Substitutions in a nanobody against a KARI Rossmann domain

The target was the KARI N-terminal Rossmann domain-containing protein from Bacillales.

Target sequence: MNDKEFEQLILKCYSNKTVAILGYQDNGGQQRANFLRNHGINVVIGLRIGDENWGLAEQDGFTVLPVWEAAELSQVAQVW

Starting nanobody, numbered sequentially rather than by an antibody scheme: EVQLVESGGGLVQAGGSLRLSCVASGIIIANDPMAWYRQPPGNERDWVATILLDVTVYADSVKGRFTVSRDNAKNTLYLQMNSLEPEDTATYYCWDGFTDIWGQGTLVTVSS

The two are predicted to dock like this:
């Protein structure tokens, strides 16, 4: 599968969906949230209230919600 | 350290079956786009199958014979290979599409 076919699969799977990334760790949710956003996918970050990465996720331009709200809003939730 | 480790390769007769496993450590692969590739001896690496969410896609040469699946509780990707042909002889690699991490490969040899 070449890069264009892979992008088309990503869009096919996530088109018209909001993806919740639950957690915002380096080498985890950060990498995946950026990947999906860079491919035009609507992404929200779900974190526990008081999570040390809350501010970082907002600074990176993501919408951040409490975990259960992010999961409820989204059609696909991915834990990191 | 982050690793994908393939296993389950070996020598099998044509028409036989094998199940390959790809176990991830240091990274959670649940819901990642995951793929199997293979490199036949002396040839380039060819795409075999991809799984993303509940969608699976196969190369034409393996459709109906191979099935990709995963077990998120075990952090493991599988490739069930049925009706094996000598042309399926290759080193099989696991790939995580979000992280671009590759496994080291497992050798499958299909004898006639």

All structures and effects on binding described here are computed estimates, and none has been checked by experiment.

1. I27Q+D32S was inferior by the score to the starting design, which served as the first reference. In the binder's CDR1, Asp32 had formed a salt bridge with the target's Arg32, while Ile27 only grazed that arginine. Neither replacement kept a steady contact. Serine has no charge to pair with arginine, so the missing bridge was the likelier cause, though the two substitutions were not tested separately.

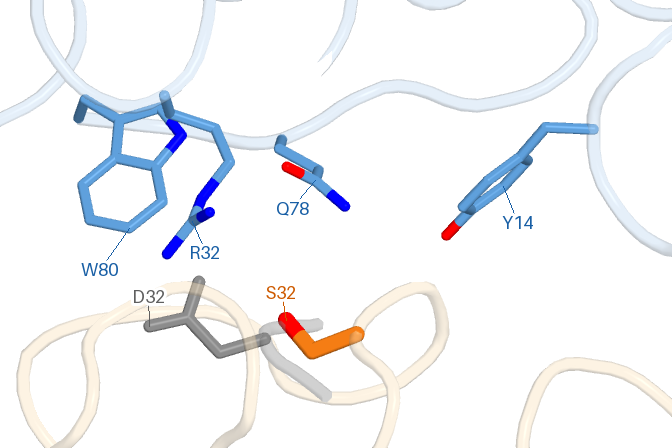
D32S near the target's Tyr14, Arg32, Gln78 and Trp80, with the old side chain gray, the new one orange and target residues blue. The close-ups each come from a single predicted structure, whose polar contacts are dashed; the text goes by what most predictions agree on, which may be fewer bonds.

2. With T50Y+F98E, predicted affinity fell sharply. The binder's Thr50 in CDR2 had rested against the target's Leu9, and Phe98 in CDR3 had covered the target's Arg32, Phe35 and Leu36. The mutant could not be placed reliably, so its contacts were unknown. Tyrosine may have been too bulky at 50, or glutamate poorly suited to a largely nonpolar patch, despite the arginine nearby.

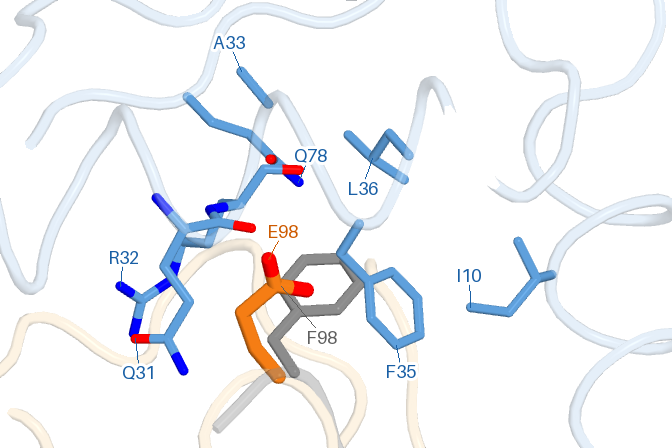
F98E, laid onto the earlier design's pose, near the target's Gln31, Arg32, Phe35 and Leu36.

3. L53I was predicted to bind much worse. Leu53 in CDR2 had lain against the target's helical residues Cys13 and Tyr14, and with isoleucine no dependable binding mode emerged. These side chains are equal in size and similarly hydrophobic, but isoleucine branches closer to the backbone. That suggested a position sensitive to shape.

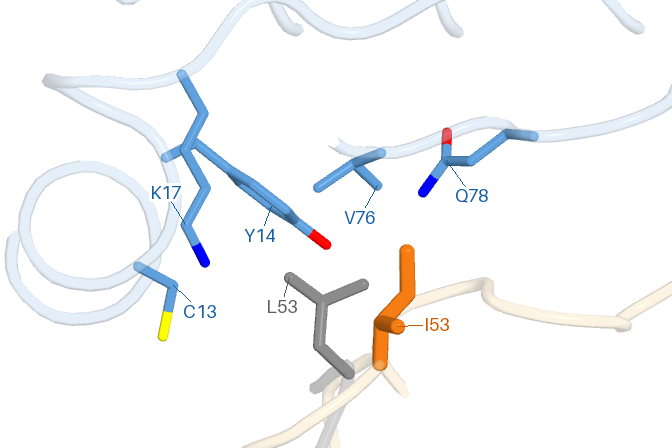
L53I beside the target's Cys13, Tyr14 and Lys17.

4. F98I raised predicted affinity and became the reference. Like the phenylalanine before it, Ile98 in CDR3 contacted the target's Arg32 and Phe35, but it exchanged Leu36 for Gln31. A compact aliphatic side chain perhaps fitted this helical surface more comfortably than a flat ring, while still covering Phe35 and the nonpolar stem of the arginine.

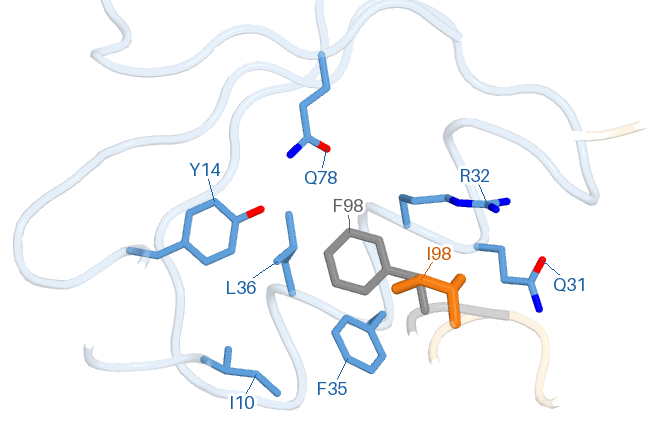
F98I among the target's Gln31, Arg32, Phe35 and Leu36.

5. P33N+L53V was far inferior to the new reference by the score. The binder's Pro33 in CDR1 had touched the target's Phe6 and Phe35, and Leu53 had met Tyr14. No trustworthy complex was obtained for the mutant. Asparagine replaced a rigid, nonpolar ring with a polar group, and valine, like isoleucine, branches next to the backbone. Either could have been responsible.

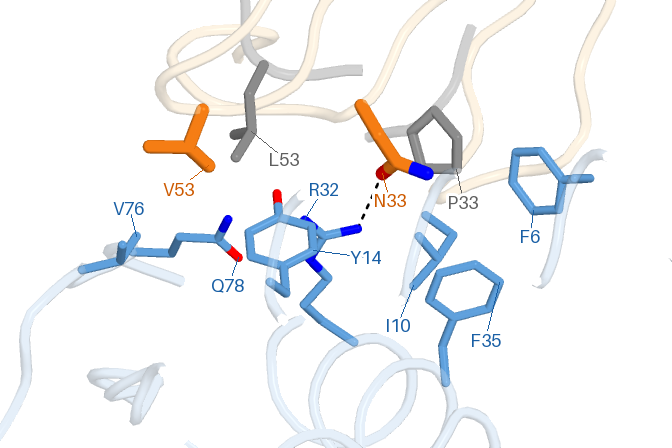
P33N and L53V with the target's Phe6, Tyr14 and Phe35.

6. Predicted affinity dropped steeply for V57L+I98F. In CDR2, Leu57 kept valine's contact with the target's Met1 and also reached Leu9, while the binder's Pro33 picked up Ile10. Phe98 returned to its old partners, Arg32, Phe35 and Leu36, giving up Gln31. Undoing the favorable F98I probably contributed, but the added contacts did not explain so large a decline.

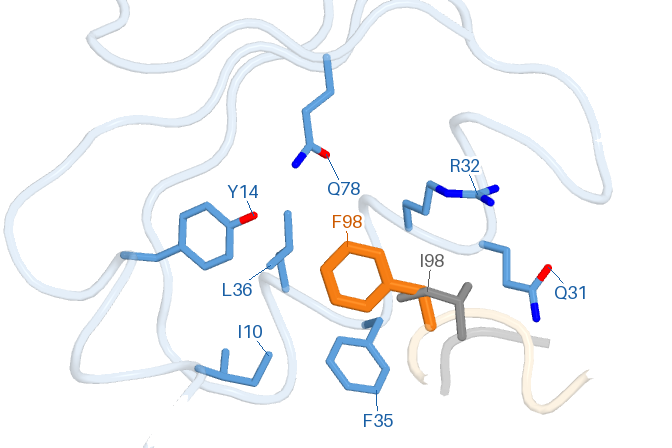
I98F near the target's Gln31, Arg32, Phe35 and Leu36.

7. L53I, now on the Ile98 background, was predicted to bind far worse than the reference. Ile53 retained leucine's contact with the target's Tyr14, added a backbone hydrogen bond to it and touched Val76. The binder's Asp54 also gained a salt bridge with the target's Lys17. However, the binder's Thr50 and Val57 lost the target's Met1, and Val55 lost Leu9. The altered branching seemed to shift CDR2, trading its hydrophobic seating for contacts that did not compensate.

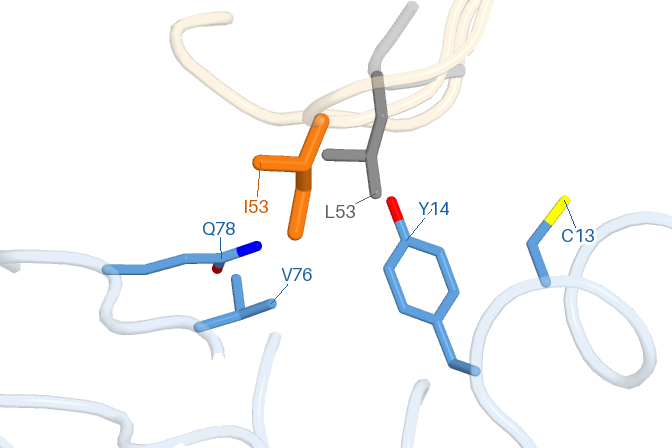
L53I alongside the target's Cys13, Tyr14 and Val76.

8. N31Y+T50A was predicted to bind much better and took over as the reference, with Ile98 retained. In CDR1, Asn31 had touched only the target's Gln78. Tyr31 kept that contact, extended to Trp80 and made a hydrogen bond to the backbone of Val79. In CDR2, Ala50 kept the target's Met1 but gave up threonine's contact with Leu9. Elsewhere in the binder, Ile28 gained Trp80 and Val55 gained Lys12, while Val57 lost Met1. Tyrosine plausibly suited the target's terminal strand by combining a broad ring with a hydrogen-bonding group, although this mutant could not apportion the gain between the substitutions.

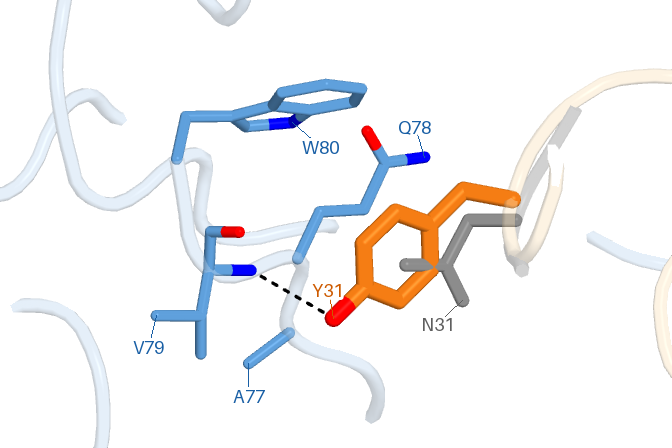
N31Y beside the target's Ala77, Gln78, Val79 and Trp80.

9. Y31N+P33I brought a large fall in predicted affinity. Asn31 was left with the target's Gln78 alone, without Trp80 or the hydrogen bond to Val79, and the binder's Ile28 also lost Trp80. Ile33 kept proline's contact with the target's Phe6 but swapped Phe35 for Leu9, which the binder's Val57 now touched as well. Both the weaker hold on the target's C-terminal end and the loss of proline could have mattered.

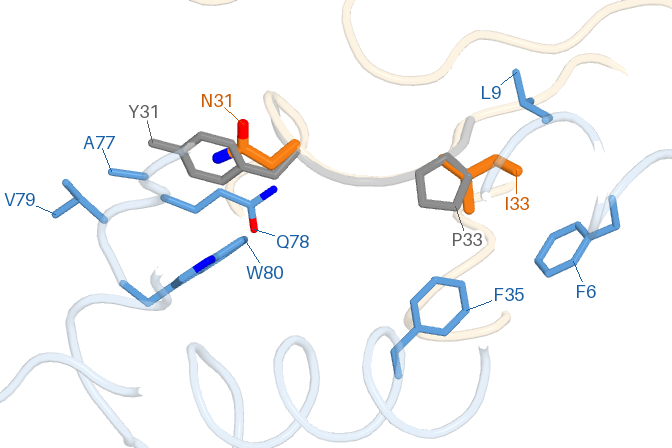
Y31N and P33I with the target's Phe6, Leu9, Phe35, Gln78, Val79 and Trp80.

10. By the score, P33Y was far inferior. Whereas Pro33 had contacted the target's Phe6 and Phe35, Tyr33 lay against Met1, Phe6 and Leu9. The binder's Trp95 in CDR3 lost Phe6, and Ile28 lost Trp80. As a lone substitution, this showed that position 33 mattered in its own right. Proline's compact ring and backbone constraint probably helped hold neighboring residues in place, a reading also consistent with the asparagine and isoleucine mutants.

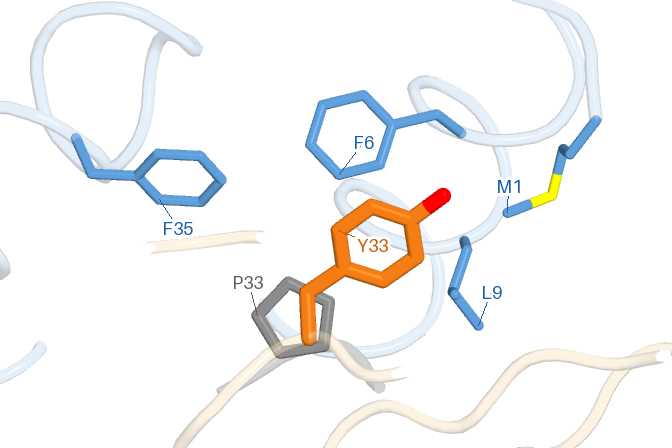
P33Y near the target's Met1, Phe6, Leu9 and Phe35.

11. V55S was predicted to bind worse. Val55 in CDR2 had spanned Leu9, Lys12 and Cys13 on one face of the target's first helix, whereas Ser55 reached only Lys12. The smaller, polar side chain presumably left the hydrophobic part of that face less well covered.

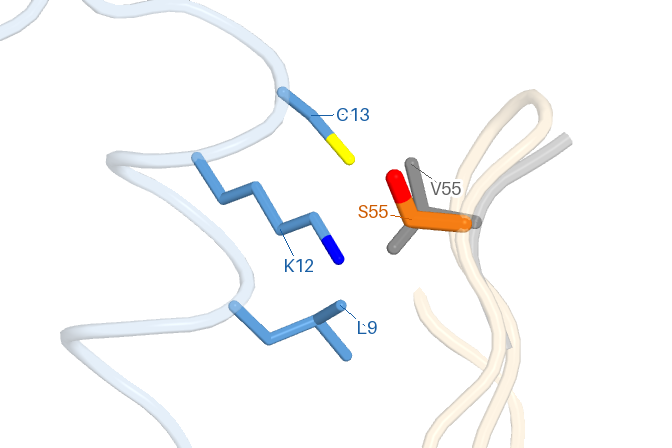
V55S facing the target's Leu9, Lys12 and Cys13.

12. For Y31S+I98F, predicted affinity fell a long way. Ser31 touched the target's Gln78 but lacked tyrosine's contact with Trp80 and its hydrogen bond to Val79, and the binder's Ile28 again came away from Trp80. Phe98 kept the target's Arg32 and Phe35 but lost Gln31. Serine's hydroxyl apparently could not stand in for tyrosine's without the ring's reach, though the change at 98 may have shared the blame.

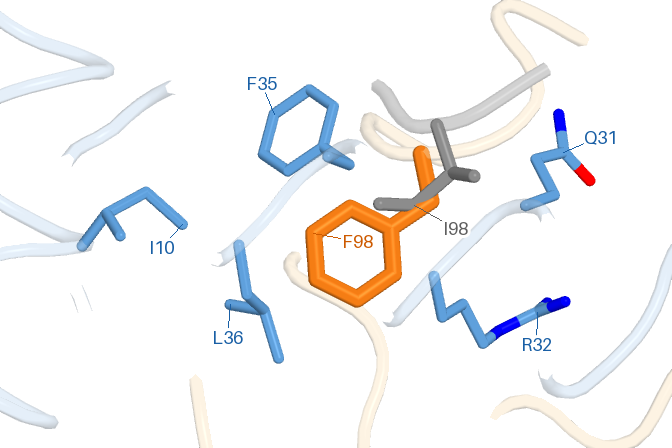
I98F with the target's Gln31, Arg32 and Phe35.

13. D32E+I98T was inferior to the reference by the score. The binder's Glu32 preserved the salt bridge that aspartate had made with the target's Arg32. Thr98 still met the target's Arg32 and Phe35, but no longer Gln31. Threonine branches like isoleucine yet is smaller and more polar, so reduced nonpolar coverage was a reasonable explanation. A cost from the longer, more flexible glutamate could not be excluded.

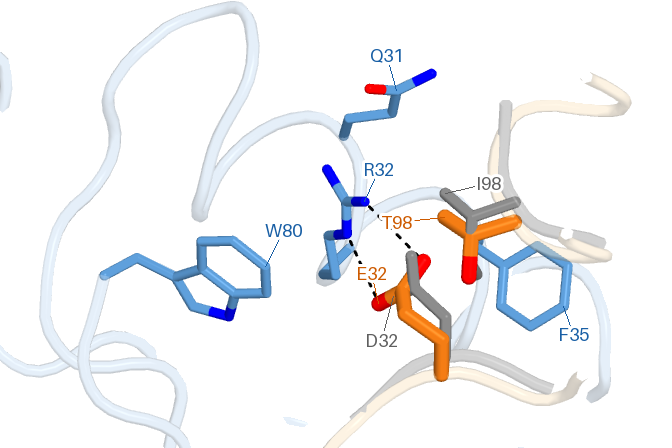
I98T and D32E near the target's Gln31, Arg32 and Phe35.

14. I28L left predicted affinity essentially unchanged, and the reference kept Ile28. Both side chains rested against the target's Trp80 from CDR1. Unlike position 53, this site tolerated exchanging the two isomers, perhaps because a tryptophan at the end of the chain imposed fewer constraints on shape.

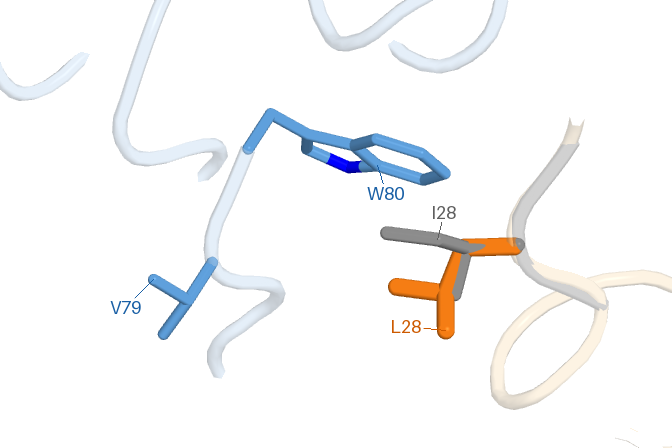
I28L next to the target's Val79 and Trp80.

15. Y31L+I98F was predicted to bind far worse. It removed the binder's Tyr31 from the target's Gln78, Val79 and Trp80, and Ile98 from Gln31, Arg32 and Phe35. The modeled placement was too uncertain to assign new contacts. Leucine offers neither an aromatic ring nor a hydroxyl, which may have hurt, but its effect was entangled with the return of Phe98.

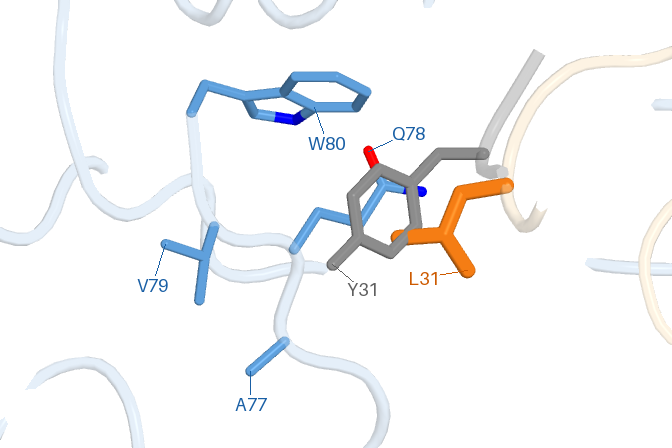
Y31L beside the target's Gln78, Val79 and Trp80.

16. With I98M+T99H, predicted affinity declined greatly. In CDR3, Met98 kept the target's Arg32 and Phe35 but lost Gln31, while His99, like threonine, only brushed Gln31 and Arg32. The binder's Val57 gained the target's Leu9, and Ile28 lost Trp80. Flexible methionine may have seated the loop less precisely than isoleucine, but these modest contact changes did not fully account for the drop, and histidine's share was unknown.

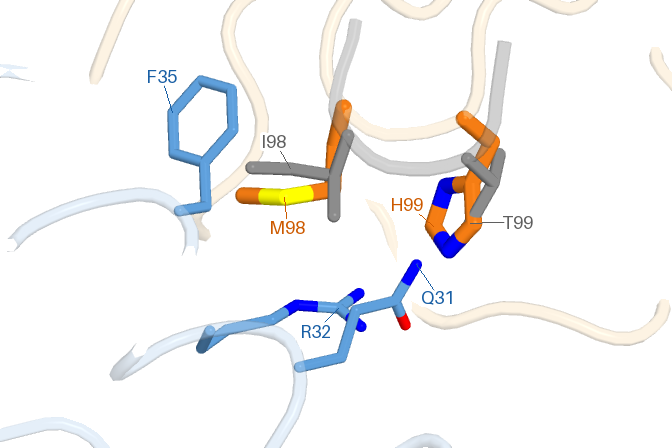
I98M and T99H near the target's Gln31, Arg32 and Phe35.

The best design overall was mutant 8, which carried N31Y+T50A+F98I relative to the start. It was predicted to bind much better than the starting nanobody, and its interface was modeled with confidence.

Final sequence: EVQLVESGGGLVQAGGSLRLSCVASGIIIAYDPMAWYRQPPGNERDWVAAILLDVTVYADSVKGRFTVSRDNAKNTLYLQMNSLEPEDTATYYCWDGITDIWGQGTLVTVSS

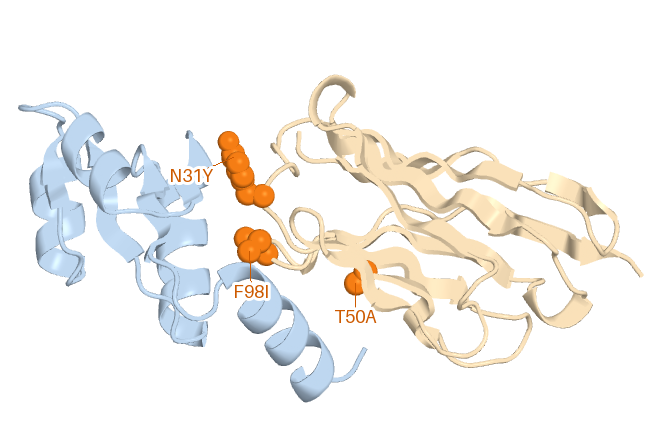
The whole final complex, with the target pale blue, the binder pale orange and the side chains that differ from the start as orange spheres.

For this target, the predictions favored closely fitted hydrophobic side chains supported by well-placed polar contacts. Along the target's first helix, from Leu9 to Tyr14, that meant the binder's Leu52, Leu53 and a nonpolar Val55. The binder's Pro33 and Trp95 covered the target's Phe6, while framework Trp47 and a small Ala50 met Met1. Positions 47, 52 and 95 were never varied, and alanine's own contribution was not isolated.

On the helix bearing the target's Gln31, Arg32 and Phe35, the predictions favored isoleucine at binder position 98, with the binder's Asp32 paired to the arginine. At the target's C-terminal end, they favored Tyr31 in the binder, reaching Gln78, Trp80 and the Val79 backbone, with either isoleucine or leucine at 28.

The clearest things to avoid were isoleucine at 53, tyrosine at 33, serine at 55 and phenylalanine in place of Ile98. Every mutant that replaced Pro33, Tyr31 or Asp32 was also predicted to bind worse, though mostly with another substitution present. New contacts did not rescue mutants that disturbed these existing ones.